Mutating a helical minibinder against a DUF3168 domain-containing protein

Target, a DUF3168 domain-containing protein or one domain of it: MSSSPDIIKDASDALKPISDRKIIVMQGWYDKNIHDKHVTLWDLGENDENYSDDDAEGVTLSVQVTIFSESDEVELAREIKSLMKANDFSFDGRNGDDSKPEDGIYMKAQRFSKFYETEE

Starting binder, 74 residues: SDWMEVYRVIFRFNLLLQDLLEDDRELDREFMRRFRREAKRVLTDPNISPEEARRRFERLLREAEEARRRRRGQ

Predicted complex (target, then binder):
Amino acid sequence: MSSSPDIIKDASDALKPISDRKIIVMQGWYDKNIHDKHVTLWDLGENDENYSDDDAEGVTLSVQVTIFSESDEVELAREIKSLMKANDFSFDGRNGDDSKPEDGIYMKAQRFSKFYETEE
Amino acid sequence: SDWMEVYRVIFRFNLLLQDLLEDDRELDREFMRRFRREAKRVLTDPNISPEEARRRFERLLREAEEARRRRRGQ
Repeated sequence: MSSSPDIIKDASDALKPISDRKIIVMQGWYDKNIHDKHVTLWDLGENDENYSDDDAEGVTLSVQVTIFSESDEVELAREIKSLMKANDFSFDGRNGDDSKPEDGIYMKAQRFSKFYETEE
Repeated sequence: SDWMEVYRVIFRFNLLLQDLLEDDRELDREFMRRFRREAKRVLTDPNISPEEARRRFERLLREAEEARRRRRGQ
């Protein structure tokens, strides 16, 4: 019996095809010691703007999925969006895209949300 | 827009904290947890400007510097 939703686990599961080809997918933010591209998952919590308590029996949780890479990972960002949508996440928008990085690290941030029904 | 500026502030201070605390795993864990909490607040609260975000992270960095100094006995 599941006791609560776990958006980080669900996002990790959705991105398994990426981690299966050895691209690091991890909870957290940029890690200068990784020395390779990595995809980070950041739990943003319940979305205040949705106010799901009024109309639905559940909660909407948000997660940010950010790519850090020495390359401009346009295709990986598209793949991430496709995988998340295929796993019942809604795309809320691209929140950051550093096409001209000062430190040589490109950043592409996308925000997703997923509705979790209340168990009865 | 303001979102890109906020992201760059977060990125910059994340690097500064990583560099400062790389040799002290306990302080690194403590301050990275606090950093993530502040970053989540900054990313989800539209009333926090990039300038205010910078001030919050500057305070956290100063606290980390002081904690590191005390650990080293200086």

The site covered several strands of the target and their neighbouring loops. The binder's first helix lay across Trp29, Tyr30, Gln64 and Met107 of the target, with an acidic loop (Asp97, Asp98, Glu102, Asp103) near its beginning and Lys32 near its end. The second helix rested on the target's Trp42 and Leu44. All structures and outcomes here were computed, and none was confirmed by experiment. Each trial mutated the best design so far, called the incumbent, and was compared with it.

Trial 1 was Q18R+F35W. Gln18, in the first helix, hydrogen bonded to the backbone of target Tyr30 and Lys32, while Phe35, in the second, had no consistent partner on the target. The pair scored below the incumbent and was dropped. The variant could not be placed reliably on the target. Either larger side chain might have crowded its surroundings, but their effects could not be separated.

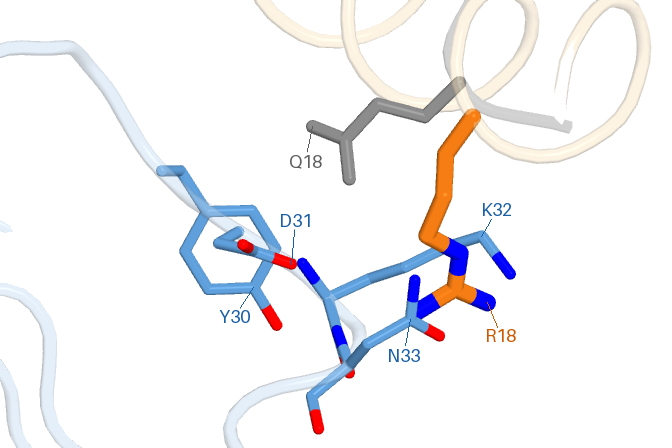
Q18R laid onto the earlier design's pose near target Tyr30 and Lys32, with the old side chain gray, the new one orange and target residues blue. Throughout, dashed lines are the polar contacts of just the one model drawn; a bond that most other predictions lack is treated as absent in the text.

Trial 2, Y7H+F11H, changed two rings on the first helix. Tyr7 hydrogen bonded to target Gln64 and lay against Trp29, Asn95, Gly96, Met107 and Ala109; Phe11 touched target Tyr30, Phe68 and Ile105. The variant scored about level with the incumbent, which stayed. His7 retained only Trp29 and Gln64, while His11 met target Tyr30, Phe68 and Met107 and hydrogen bonded to Asp103. That new bond may have offset the lost packing.

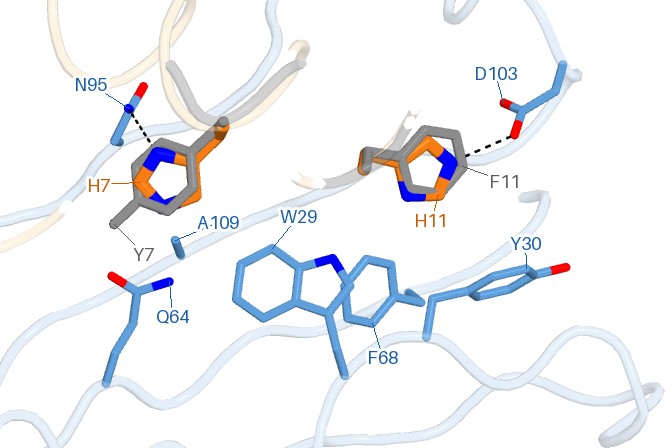
Y7H+F11H among target Trp29, Tyr30, Gln64, Phe68 and Asp103.

In trial 3, Q18H replaced the amide that bonded to the target backbone at Tyr30 and Lys32. There was no clear change, and Gln18 remained. His18 leaned on Lys32 without either hydrogen bond, and binder Tyr7 picked up a bond to the backbone of target Arg94. The glutamine's bonds appeared dispensable, or easily compensated.

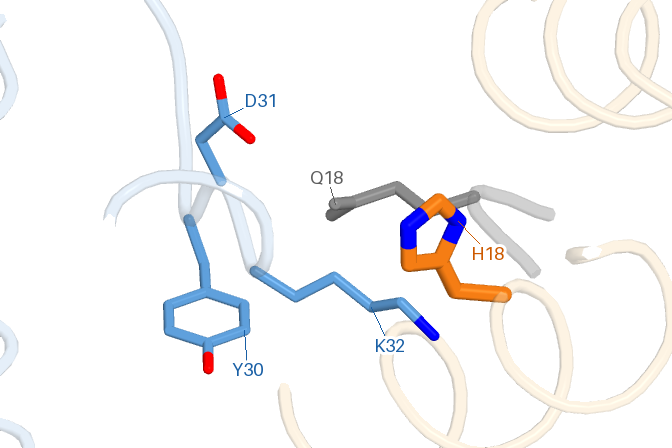
Q18H beside target Tyr30, Asp31 and Lys32.

Trial 4 made R36K in the second helix, where Arg36 lay against target Trp42. It scored on a par with the incumbent and was not adopted. Lys36 touched the same ring, probably because lysine offers a similar flexible chain with a positive tip.

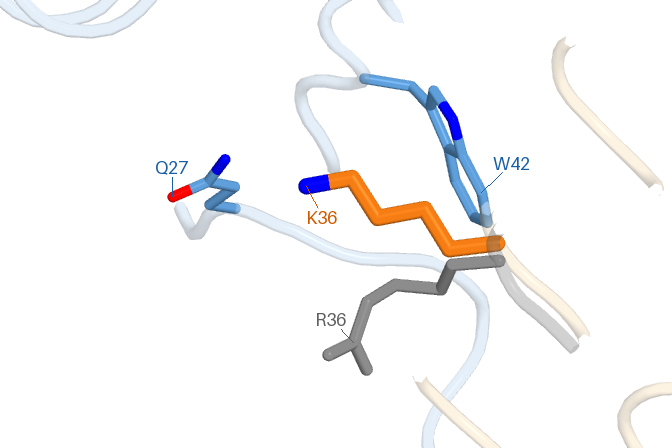
R36K with target Gln27 and Trp42.

Trial 5, L43D, altered a second-helix leucine that rested on target Leu44. The mutation scored below the incumbent and was discarded. No dependable complex was predicted. A short, charged aspartate presumably gave up the hydrophobic contact and was costly to shield from water.

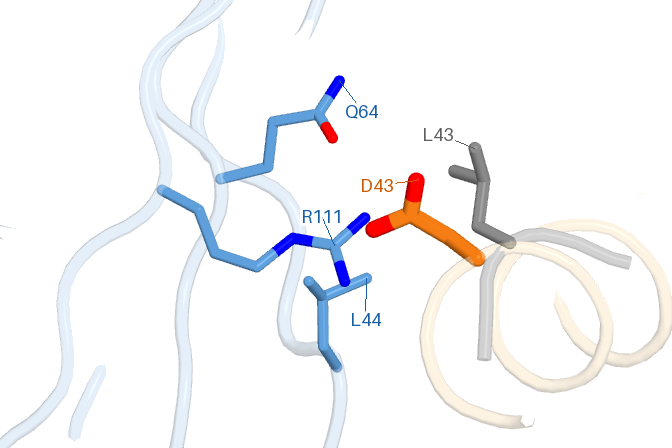
L43D laid onto the earlier design's pose, near target Leu44, Gln64 and Arg111.

Trial 6 was R8G+R36M. Arg8, in the first helix, formed salt bridges with target Asp98 and Glu102, and Arg36 touched target Trp42. Together the mutations scored below the incumbent, and neither was kept. The binder's position became uncertain. Glycine removes the charge facing the acidic loop and tends to loosen helices, making it the likelier cause, although it was not tested alone.

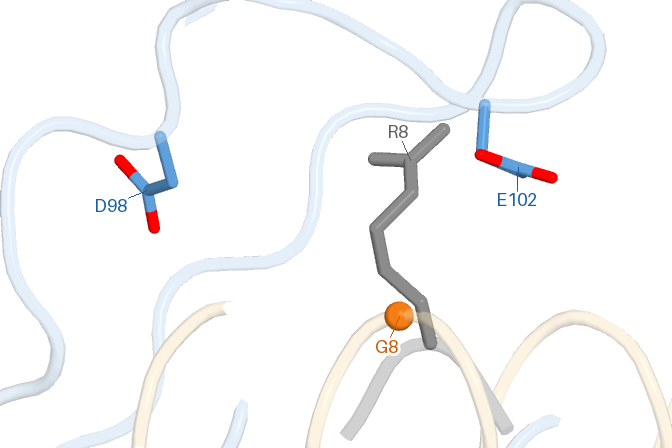
R8G opposite target Asp98 and Glu102.

With Y7S, trial 7 removed the ring that spread across target Trp29, Gly96, Met107 and Ala109 and bonded to Gln64. The result was roughly a tie, so Tyr7 stayed. Ser7 still hydrogen bonded to Gln64, and binder Trp3 gained contacts with target Gln64 and Arg111. The preserved bond and the neighbouring tryptophan may have made up for the ring.

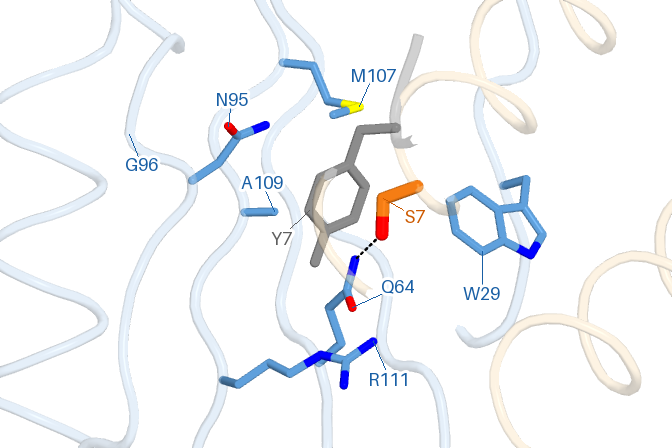
Y7S amid target Trp29, Gln64, Met107, Ala109 and Arg111.

Trial 8, L43E, returned to the binder leucine that touched target Leu44. It scored below the incumbent, and Leu43 was retained. The prediction gave no trustworthy arrangement of the two proteins. Since acids of both lengths had now lost ground, charge at a hydrophobic contact seemed a better explanation than reach.

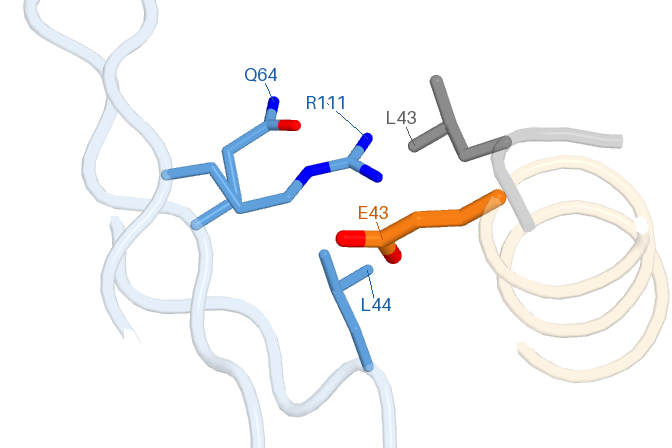
L43E laid onto the earlier design's pose, with target Leu44, Gln64 and Arg111.

In trial 9, R36Y put an aromatic ring where arginine met target Trp42. The variant scored about the same as the incumbent and was set aside. Tyr36 also lay on Trp42, and binder Tyr7 added a bond to the backbone of target Arg94. The contact with Trp42 apparently needed no positive charge.

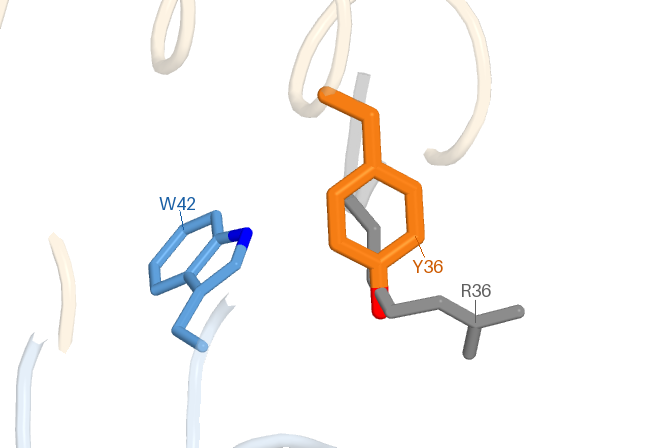
R36Y next to target Trp42.

Trial 10, F11Y, added a hydroxyl to the ring that sat among target Tyr30, Phe68 and Ile105. It scored above the incumbent and took its place. Tyr11 stayed against Tyr30, now touched target Glu102 and Met107, and hydrogen bonded to Asp103; binder Trp3 also reached target Arg111. The gain likely came from giving the acidic loop a hydrogen-bond donor while keeping a large ring. His11 had made the same bond without a gain, but with a smaller ring and alongside Y7H.

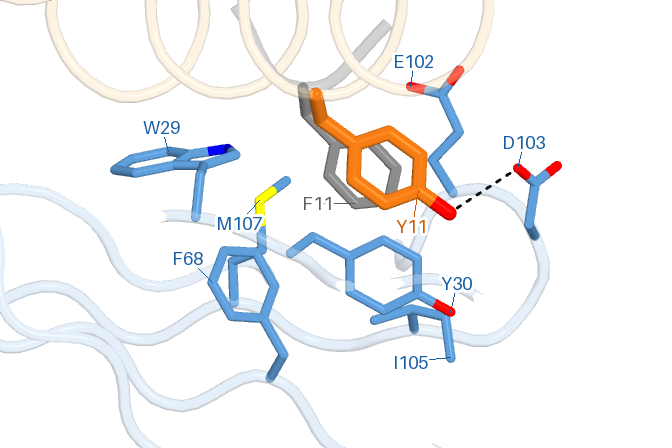
F11Y among target Tyr30, Phe68, Glu102, Asp103 and Met107.

Trial 11 made R8I. In the new incumbent, Arg8 formed a salt bridge with target Asp98. The mutation scored far below the incumbent and was rejected. No reliable placement emerged. Isoleucine cannot pair with a carboxylate, so this result, like the one involving glycine, suggested that the acidic loop favored a long, positive side chain here.

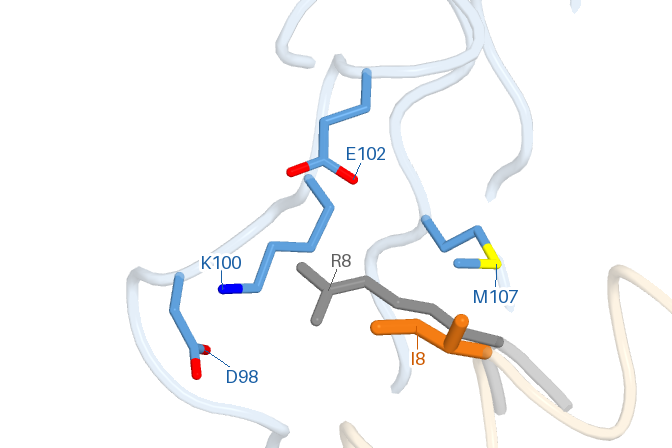
R8I near target Asp98, Lys100, Glu102 and Met107.

Trial 12 combined Y7D+L15I. Tyr7 bonded to target Gln64 and touched Trp29, Asn95, Gly96 and Ala109, while Leu15, farther along the first helix, touched target Tyr30 and Lys32. This variant scored below the incumbent and went no further. Its contacts were too uncertain to read. Serine had been tolerated at position 7, so losing the ring seemed an insufficient explanation. A negative charge near the acidic loop, or isoleucine's branching close to the backbone, could have been responsible.

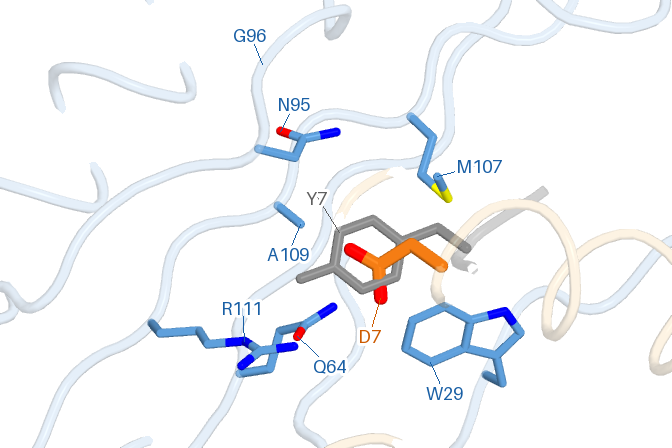
Y7D with target Trp29, Gln64, Asn95, Gly96 and Ala109.

Trial 13 was Y11M+R12K. Tyr11 lay against target Tyr30, Glu102 and Met107 and bonded to Asp103, and its neighbour Arg12 formed a salt bridge with Glu102. The pair scored far below the incumbent, which stood. The binder found no well-defined position. Methionine lacks both ring and hydroxyl, a plausible cause, though the shorter reach of lysine may also have mattered.

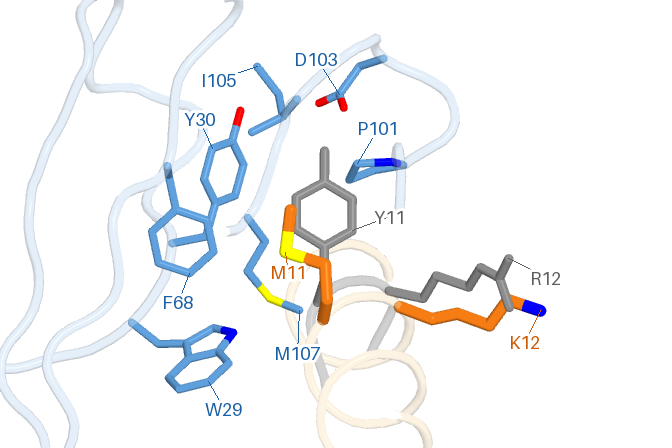
Y11M+R12K near target Tyr30, Phe68, Pro101, Asp103 and Met107.

In trial 14, E22W+T44V changed both helices. Glu22 had a salt bridge with target Lys32, and the binder's Thr44 touched the target's Leu44. The combination scored below the incumbent and was dropped. It yielded no convincing complex. Tryptophan could not have kept the salt bridge, and valine removed a hydroxyl at the end of the second helix; either might account for the result.

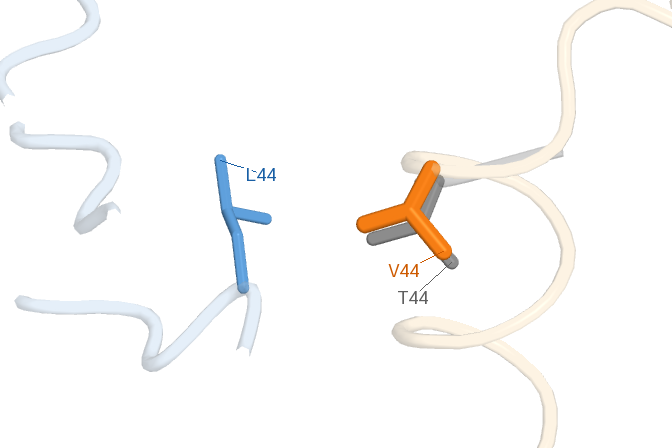
T44V beside target Leu44.

Trial 15, D45N, neutralised an aspartate in the loop after the second helix that had no regular contact with the target. It scored above the incumbent and was carried forward. Asn45 only grazed target Arg94, but the backbone of binder Leu43 gained a hydrogen bond to that arginine. Binder Trp3, Leu15 and Ala39 lost contact with target Arg111, Lys32 and Trp42, respectively. A shift in how the binder sat may have helped, but the contacts did not clearly explain the gain.

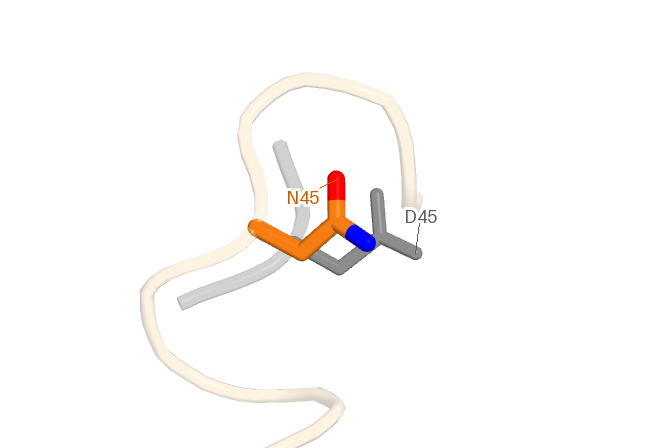
D45N, with the old binder laid onto the new pose.

Trial 16 made A39V+T44G in the second helix. Ala39 only brushed target Trp42, and Thr44 rested on target Leu44. The variant scored far above the incumbent, and both mutations were kept. Val39 settled against target Trp29, while Gly44 lightly touched target Leu44, Glu46 and Asn47. Binder Tyr7 and Leu43 now reached target Trp42, and binder Lys40 formed a salt bridge with target Asp43. Some contacts disappeared, including that of binder Ile10 with Trp29 and the recent bond from Leu43 to Arg94. More hydrophobic bulk at 39 and less bulk at 44 may have seated the helix better on the strands, though neither mutation could be credited alone.

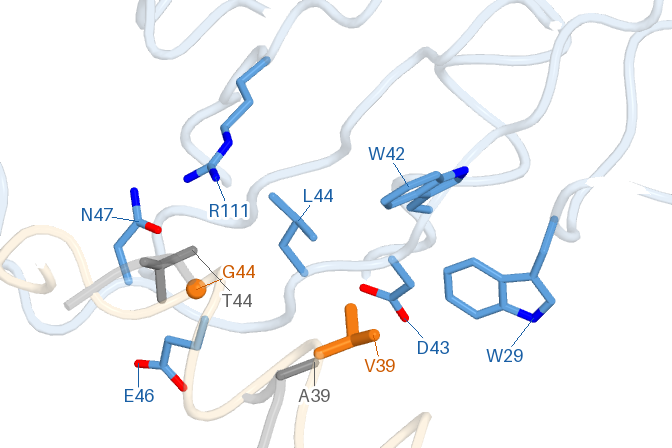
A39V+T44G with target Trp29, Trp42, Asp43, Leu44, Glu46 and Asn47.

Trial 17 was F35L. By this point Phe35, in the second helix, lay against target Trp29. The leucine variant scored far below the incumbent and was discarded. Leu35 made no lasting contact with the target, and binder Tyr7 lost target Trp42, although binder Ile10 returned to Trp29. Leucine was probably too small to replace the ring against that tryptophan.

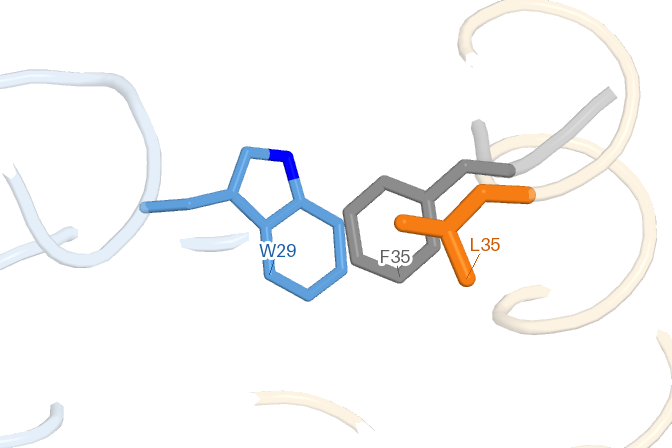
F35L near target Trp29.

In trial 18, Q18N shortened the side chain that touched target Asp31 and Lys32 and bonded to the backbone of Tyr30 and Lys32. It scored about even with the incumbent, so Gln18 stayed. Asn18 kept the contact and bond with Lys32 but lost the bond to Tyr30. Elsewhere, binder Tyr11, Asn14 and Met32 gained contacts with target Ile105, Tyr30 and Trp29, respectively. As with histidine, the exact hydrogen bonds here seemed to matter little.

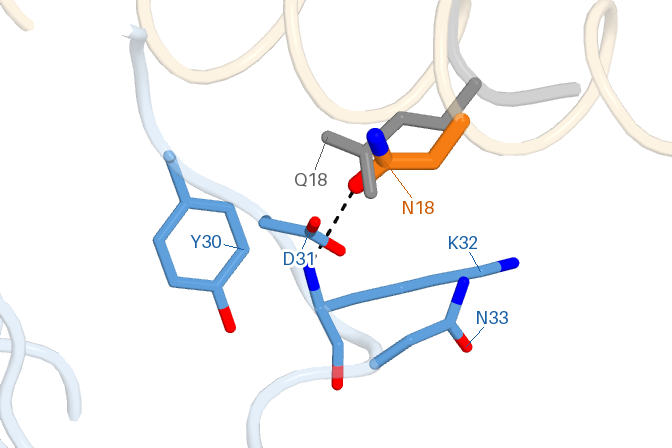
Q18N alongside target Tyr30, Asp31, Lys32 and Asn33.

Trial 19, L15S, put a small polar residue where Leu15 leaned on target Tyr30. It scored far below the incumbent, and the leucine was retained. Ser15 scarcely reached Tyr30 or Lys32. Farther away, binder Ser1 lost its bond to target Asn95, and Trp3 and Tyr7 lost target Arg94, though Tyr7 gained packing on Asn95 and Met107. Removing hydrophobic cover from Tyr30 may have shifted the whole first helix.

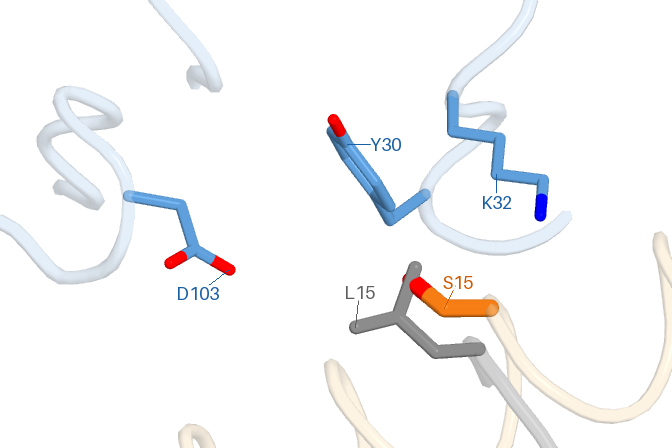
L15S with target Tyr30, Lys32 and Asp103.

The best design was the one from trial 16. It carried F11Y+A39V+T44G+D45N, scored far above the starting binder and had a confidently predicted interface.

Final binder: SDWMEVYRVIYRFNLLLQDLLEDDRELDREFMRRFRREVKRVLGNPNISPEEARRRFERLLREAEEARRRRRGQ

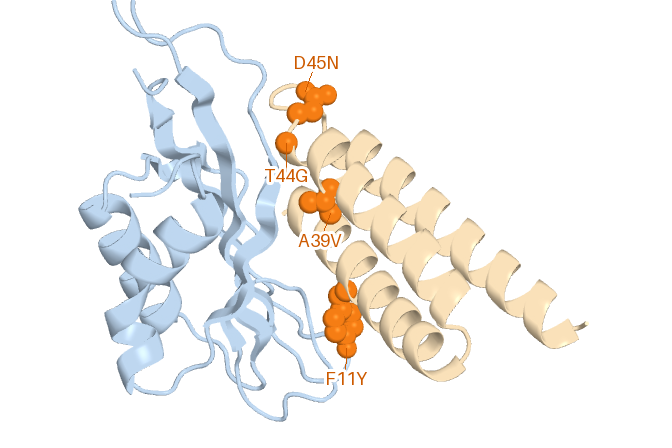
The whole final complex, with the target pale blue, the binder pale orange and side chains that differ from the start shown as orange spheres.

Overall, the predictions favored a binder that covered the target's aromatic residues and offered positive charges and hydrogen-bond donors to its acidic loop. On the first helix, the best-supported choices were arginine at 8 facing target Asp98, tyrosine at 11 spanning target Tyr30 and Asp103, and leucine at 15 on Tyr30. On the second, they were phenylalanine at 35 against target Trp29 and leucine at 43 against target Trp42 and Leu44. Valine at 39 and glycine at 44 were favored as a pair, and asparagine was preferred to aspartate at 45. Binder Arg12 and Glu22 formed salt bridges with target Glu102 and Lys32, but neither was tested alone.

Other binder positions allowed more freedom in the designs where they were tested: 7 accepted serine, which still bonded to target Gln64, 18 accepted histidine or asparagine, and 36 accepted lysine or tyrosine. For predicted binding, the changes to avoid were an acid at 43, loss of the positive side chain at 8, and smaller residues at 15 or 35 that gave up the packing on the target's Tyr30 and Trp29.